# Side-chain replacements in a minibinder against a Flavobacterium cytochrome c

The target was cytochrome c, mono- and diheme variants, from Flavobacterium, possibly a single domain of it.

Target sequence: MKKLFYLVTILSATGFFLSSFRSVNASAYEEKNSYQDPKNGKIQYERHCMMCHKENGEGVAKSFPPLAKSDFLNADSDRAIRIVIHGLYEPIVVNGKKYENFMVPHKDMSDKDIADVLTYVYDSWGNNKTKITPEMVKKQRVKK

Starting binder sequence: NKELEELEKMLDDFIEGFARIFRNIYRAIRREAKLNGPNSPEVKEMKKQAEELFEKRMKAAQGLWEAYFELKREVEAQQ

The two are predicted to dock like this:
Amino acid sequence: MKKLFYLVTILSATGFFLSSFRSVNASAYEEKNSYQDPKNGKIQYERHCMMCHKENGEGVAKSFPPLAKSDFLNADSDRAIRIVIHGLYEPIVVNGKKYENFMVPHKDMSDKDIADVLTYVYDSWGNNKTKITPEMVKKQRVKK
Amino acid sequence: NKELEELEKMLDDFIEGFARIFRNIYRAIRREAKLNGPNSPEVKEMKKQAEELFEKRMKAAQGLWEAYFELKREVEAQQ
């Protein structure tokens, strides 16, 4: 009985420490990777996106799709991340309209800057307010 | 403000011409992708050249873009 109780106590304590350690690391990691800087998001939008997608996300008819109230953008945030990283070379339909142009990849933008700019876009112009984290960007960067 | 409107028109004209040029390049890339596949060496080289041209033209517009934002901030600060 003492050996069994001691083993159960050790396993419970070990499991508690691993759970507590993982919880603390997950919270610190999530907080660090969930941080969005709205000021940086707007700066990155102005620098990399606004010339084509315009100040209010309205885009350019037939060529550059709108980001404002975009069914395409709001349907799949992982796809949006992949497009920013890897580019887009296929036609898409946004809000029932076809857009025929490409978007260049932004492979040199950091995971933080991409997270901030996309969060700014999702928080703007009647979009769905999806938050994009640097970890979400990192996961998509290894995909084609 | 007349100066701001003129800069805005110049930027709009640049973006419209830019969109038209790159739509034509895009259509050429799509045509090649249908013939040889989207991952063919030919399509990859066309994409690389399009990306290089894109960056060159964006850099050429940078000064006009910066002047527009600077003037816009000044006009808004006066209101």

All structures were computed, and binding changes reflect a model's assessment of each predicted interface rather than measurements.

1. Binder Tyr26, which lay against target Tyr89, Glu90, Pro91, Glu100, Asn101 and Phe102, was changed to Phe. Predicted binding was essentially unchanged, and the starting design remained the parent. Phe reached all the same residues, suggesting that the ring mattered here and the hydroxyl was dispensable.

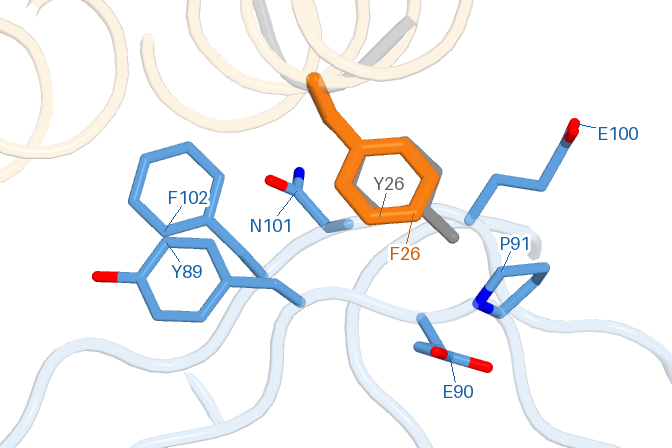
Tyr26 to Phe amid target Tyr89, Pro91 and Phe102, with the old side chain gray, the new one orange and target residues blue. Dashes in these pictures mark polar contacts in a single prediction; only those that persist from model to model count as bonds in the text.

2. This candidate combined Ala19 to Gly, Tyr26 to Phe and Phe54 to His. Besides the Tyr26 contacts above, Ala19 had touched target Phe64 and made a backbone hydrogen bond to Asn101, while Phe54 had met target Val104. Predicted affinity was higher, and the candidate became the parent. Gly19 kept only the hydrogen bond, Phe26 and His54 kept their predecessors' partners, and binder Arg23 gained contact with target Asn101. Phe26 alone had been neutral, but neither of the other replacements was isolated, so the gain could not be assigned.

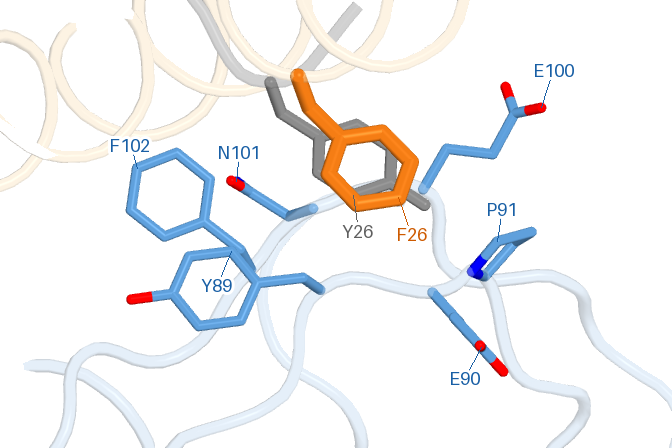
Tyr26 to Phe beside target Tyr89, Pro91, Glu100 and Phe102.

3. Ile25 to Val shortened a first-helix side chain that only grazed target Phe102. The replacement was predicted to be neutral and was not kept. Val did settle against Phe102, apparently adding little.

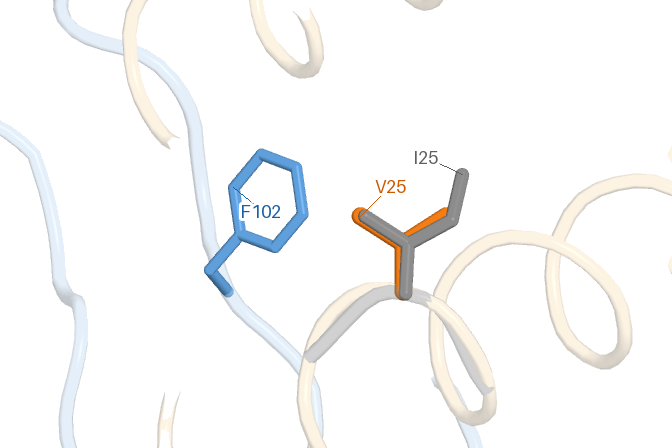
Ile25 to Val next to target Phe102.

4. Phe22 to Lys replaced a first-helix ring that rested on target Phe102. The modelled interaction became much stronger, making this candidate the parent. Lys lay along target Phe64 and Phe102 and donated a hydrogen bond to the Phe102 backbone. Its hydrocarbon stem probably preserved nonpolar packing while its amine supplied a bond that Phe could not. Binder Ile15 also gained target Cys52, and the backbone bond to target Asn101 passed from Gly19 to Arg23. Losing the contact of binder Phe18 with target Phe64, and the salt bridge from binder Arg27 to target Glu100, was tolerated.

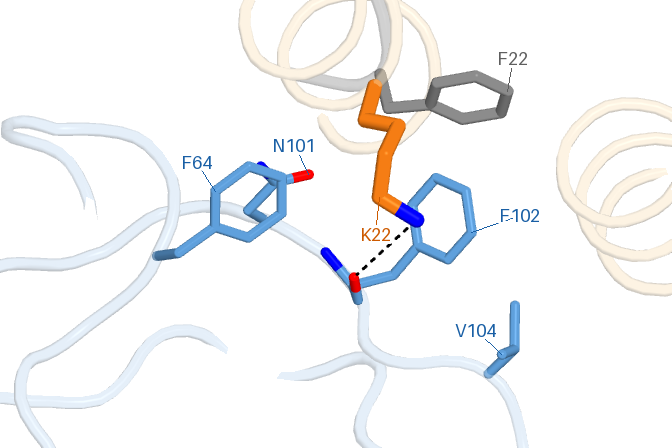
Lys in place of Phe22, with target Phe64, Asn101, Phe102 and Val104.

5. On the second helix, Lys47, which leaned on target Tyr89, was changed to Arg. Predicted affinity stayed about level, and the parent was retained. Arg met the same ring, so either long, positive side chain seemed to serve.

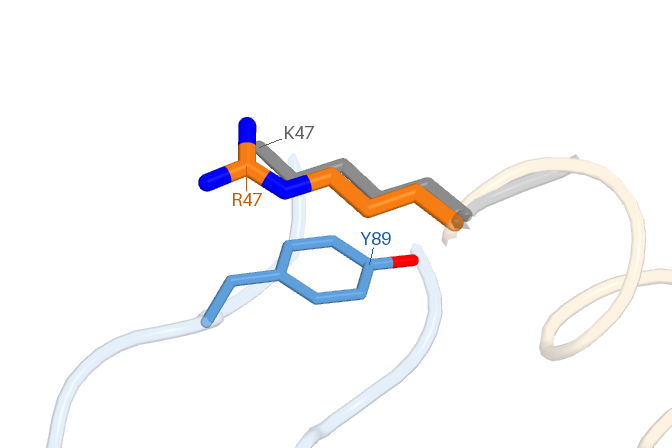
Lys47 to Arg alongside target Tyr89.

6. Ala50 to Gly removed a methyl group that touched target Phe102. The candidate matched the parent in silico and was set aside. Gly scarcely reached the ring, implying that the methyl contact had contributed little.

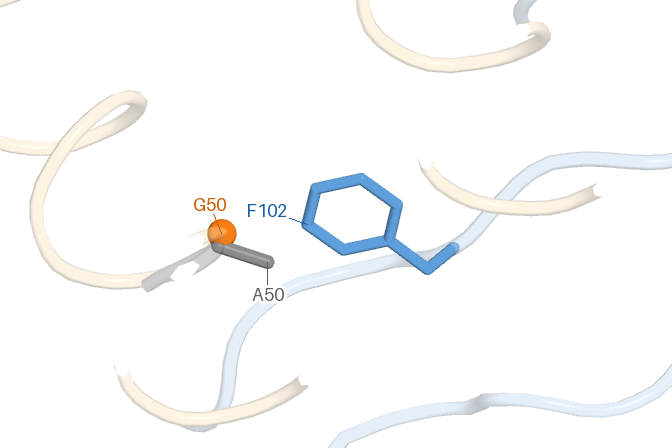
Ala50 to Gly near target Phe102.

7. Late in the second helix, Phe69 contacted target Glu46 and Met50 and was replaced by Leu. Predicted binding was stronger, and Leu69 was carried into the new parent. Leu touched only Glu46. A smaller side chain may have fitted this target helix more easily, but the contacts alone did not explain the gain.

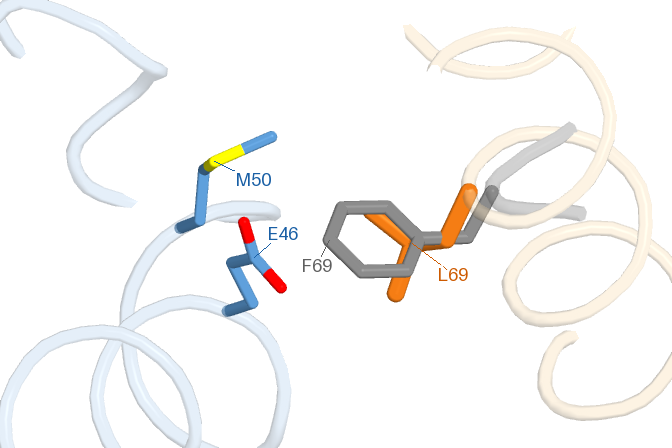
Phe69 to Leu opposite target Glu46 and Met50.

8. Arg30 to Gln, Glu51 to Asp and Lys59 to Ala were introduced together. Arg30 had touched target Pro91, and Lys59 had no lasting partner. Glu51 had hydrogen-bonded to target Tyr89 and lain against Tyr89, Val104 and Pro105. The set was predicted to be neutral and was not adopted. Gln30 traded Pro91 for a hydrogen bond to the target Tyr89 backbone, Asp51 kept its hydrogen bond and the Val104 contact, and Ala59 stayed free. Binder His54 gained target Phe102, so small gains and losses may have balanced.

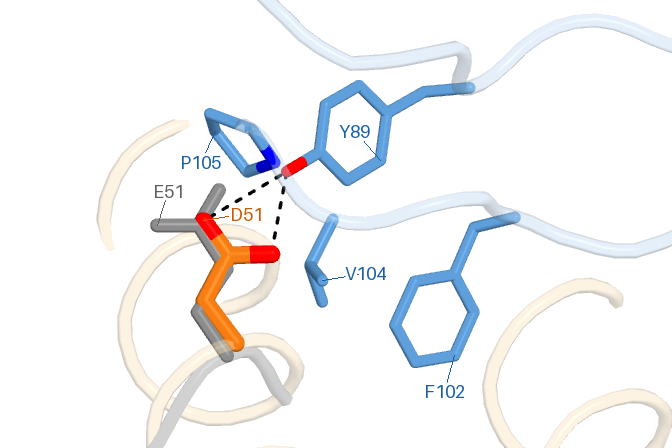
Glu51 to Asp with target Tyr89, Phe102, Val104 and Pro105.

9. Leu11, a first-helix residue with no consistent target contact, was changed to Phe. The modelled interaction was about as strong as before, and the parent stood. The ring reached target Met51, but extra packing at this edge seemed to count for little.

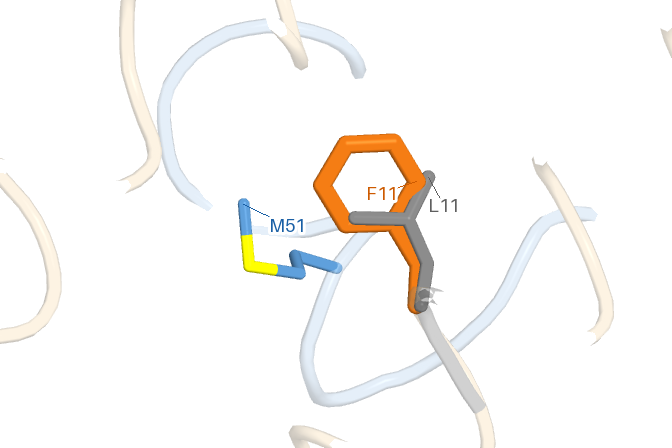
Leu11 to Phe beside target Met51.

10. Glu51 to Met exchanged the carboxylate bonded to target Tyr89, near Val104 and Pro105, for a nonpolar side chain. Predicted affinity was far lower, and the replacement was discarded. Met still touched Tyr89 but lost the hydrogen bond and the other two partners. The binder shifted, and its Phe14, Ile15 and Lys22 lost target Met51, Cys52 and Phe64, respectively. New contacts, including a bond from binder Glu55 to target Tyr89, did not compensate. A hydrogen-bonding group at position 51 probably helped set the binder's orientation.

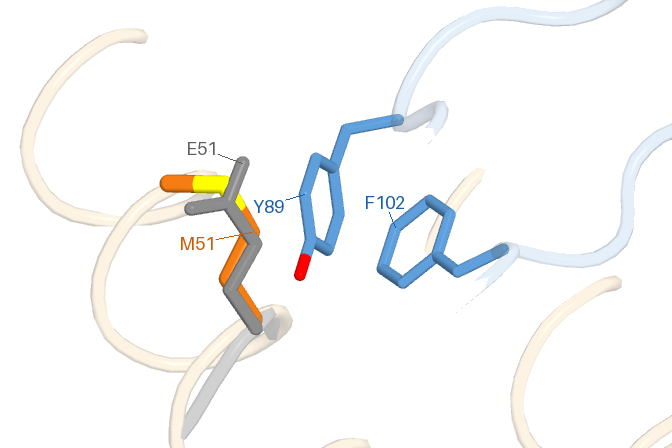
Glu51 to Met near target Tyr89 and Phe102, with the old binder laid onto the new pose.

11. The same Glu51, with its bond to target Tyr89, was changed to Asp alone. Predicted binding was comparable to that of the parent, which was kept. Asp preserved the hydrogen bond and the contact with target Val104 but no longer reached Pro105, suggesting that the carboxylate mattered more than chain length.

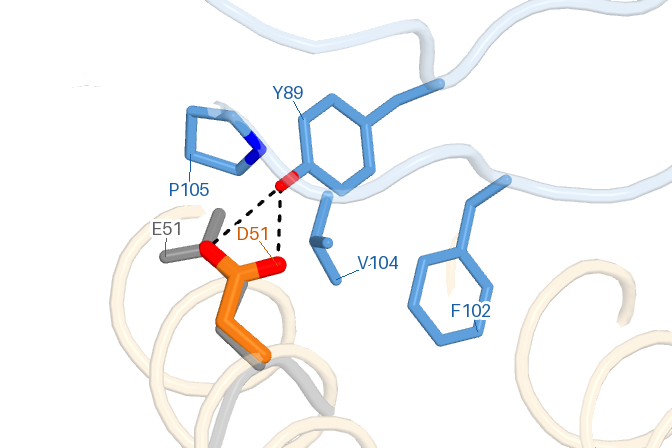
Asp in place of Glu51, facing target Tyr89, Val104 and Pro105.

12. Arg30, resting on target Pro91, was replaced by Gln alone. The candidate performed much like the parent in silico and was not taken forward. Gln again bonded to the target Tyr89 backbone instead, apparently an even exchange.

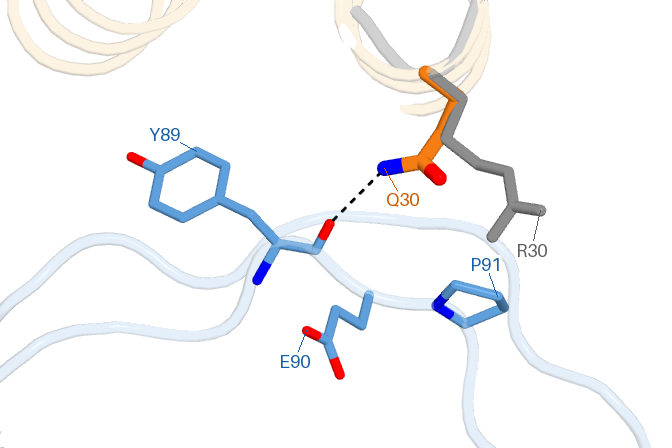
Arg30 to Gln by target Tyr89, Glu90 and Pro91.

13. This candidate carried Leu11 to Phe, Lys56 to Arg and Trp65 to Lys. Leu11 and Lys56 had lacked stable partners, whereas Trp65 had covered target Met50 and Met51 and hydrogen-bonded to the Glu46 backbone. The combination was predicted to be strongly deleterious and was dropped. None of the new side chains held a contact, the binder moved, and its Phe14 and Ile15 left target Met51, with Ile15 also leaving Cys52. Removing the broad indole from the methionines was the likeliest cause, although that replacement was not tested alone.

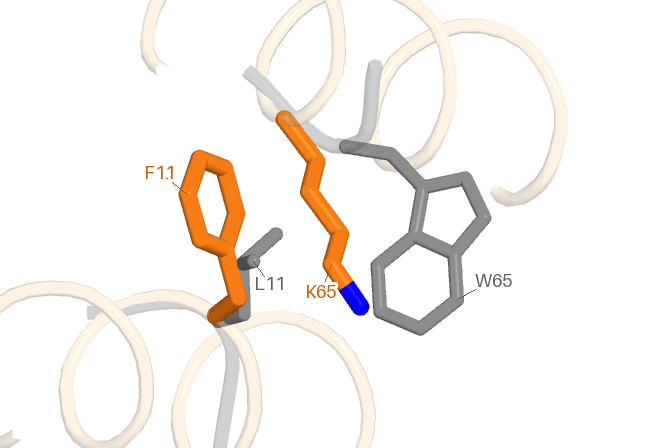
Trp65 to Lys and Leu11 to Phe, with the old binder laid onto the new pose and no target residue close enough to draw.

14. Ile15 to Leu altered the branching of a side chain seated against target Met51, Cys52 and Phe64. The candidate underperformed the parent in silico and was not kept. Leu retained Met51 and Cys52 but missed Phe64. Binder Met58 gained target Cys52, while binder Arg23 lost its backbone bond to target Asn101 and Leu69 lost target Glu46. The shape of Leu may have disturbed the wider fit.

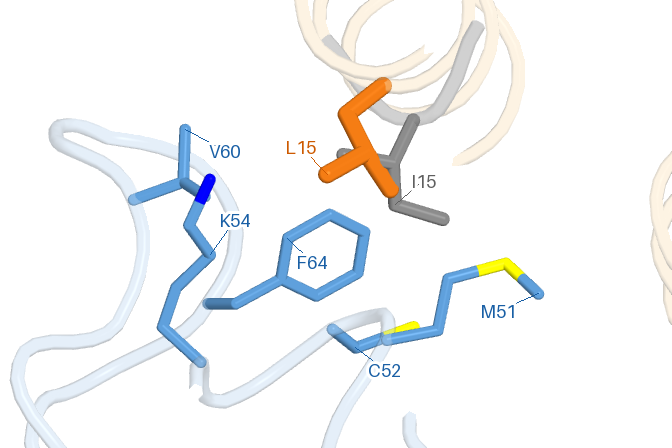
Ile15 to Leu among target Met51, Cys52, Lys54, Val60 and Phe64.

15. Leu11 to Phe, Ile15 to Ser and Glu51 to Asp were combined, at positions that had respectively been free, seated on target Met51, Cys52 and Phe64, and bonded to target Tyr89. Predicted affinity was little changed, and the parent remained. Ser15 hydrogen-bonded to target Lys54 and the Met51 backbone, Phe11 touched target Met51, and Asp51 kept its bond. Binder Gly19 also regained its backbone bond to target Asn101. These contacts may have offset the lost Ile packing, though Ser15 was not examined alone.

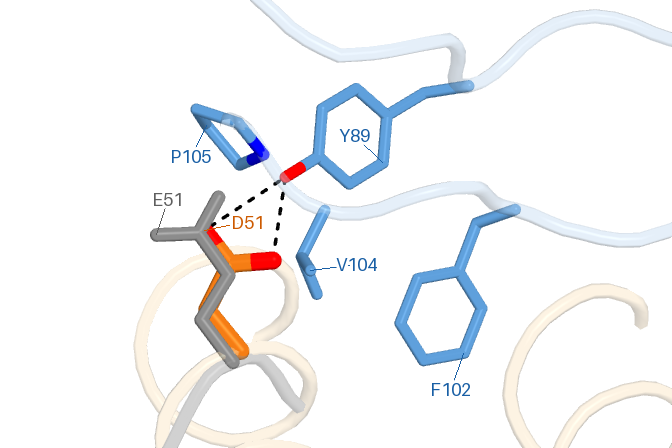
Glu51 to Asp amid target Tyr89, Phe102, Val104 and Pro105.

16. Lys47, still against target Tyr89, was changed to Arg, this time in the parent containing Leu69. The modelled interaction was neither clearly stronger nor weaker, and Lys was retained. Arg again preserved the contact, consistent with the two being interchangeable here.

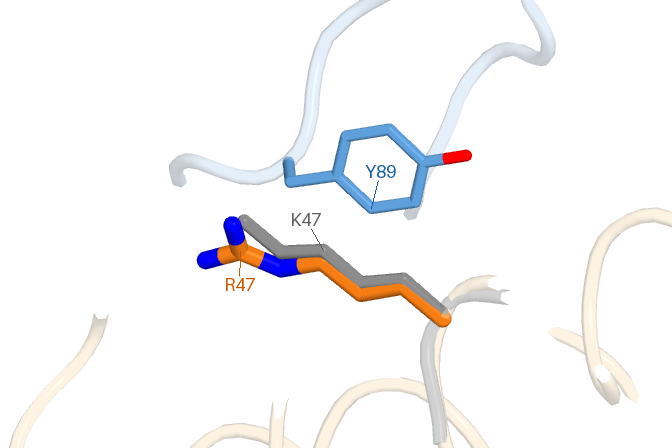
Arg in place of Lys47, next to target Tyr89.

The best design was candidate 7, carrying Ala19 to Gly, Phe22 to Lys, Tyr26 to Phe, Phe54 to His and Phe69 to Leu. Its interface was modelled with confidence, and its predicted binding was far stronger than that of the starting design.

Final binder sequence: NKELEELEKMLDDFIEGFGRIKRNIFRAIRREAKLNGPNSPEVKEMKKQAEELHEKRMKAAQGLWEAYLELKREVEAQQ

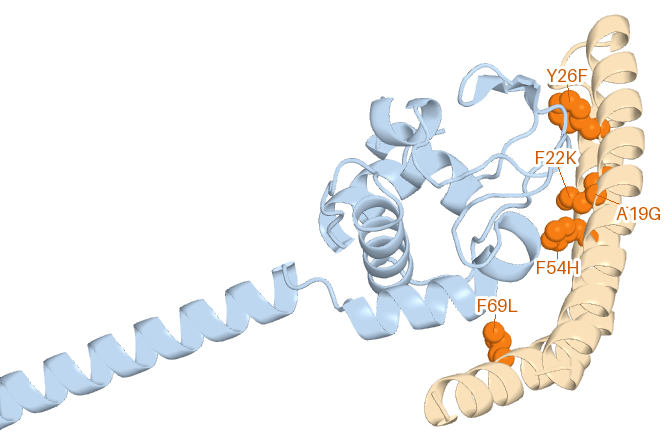
The final complex, with the target pale blue, the binder pale orange and side chains that differ from the start as orange spheres.

Against the target loop bearing Tyr89 and Phe102, the predictions favored Lys at binder position 22, combining packing with a backbone hydrogen bond, and Glu or Asp at 51 to bond with Tyr89. Either Phe or Tyr served at 26. Around target Glu46, Met50 and Met51, they favored Leu over Phe at binder position 69 and, by inference, a broad Trp at 65. Ile suited position 15, where Ser was tolerated in combination, and Gly19 and His54 were supported only as part of a group. Binder positions 11, 25, 30, 47 and 50 accepted the replacements tried without predicted benefit. The predictions argued against Met at 51, Leu at 15 and probably Lys at 65.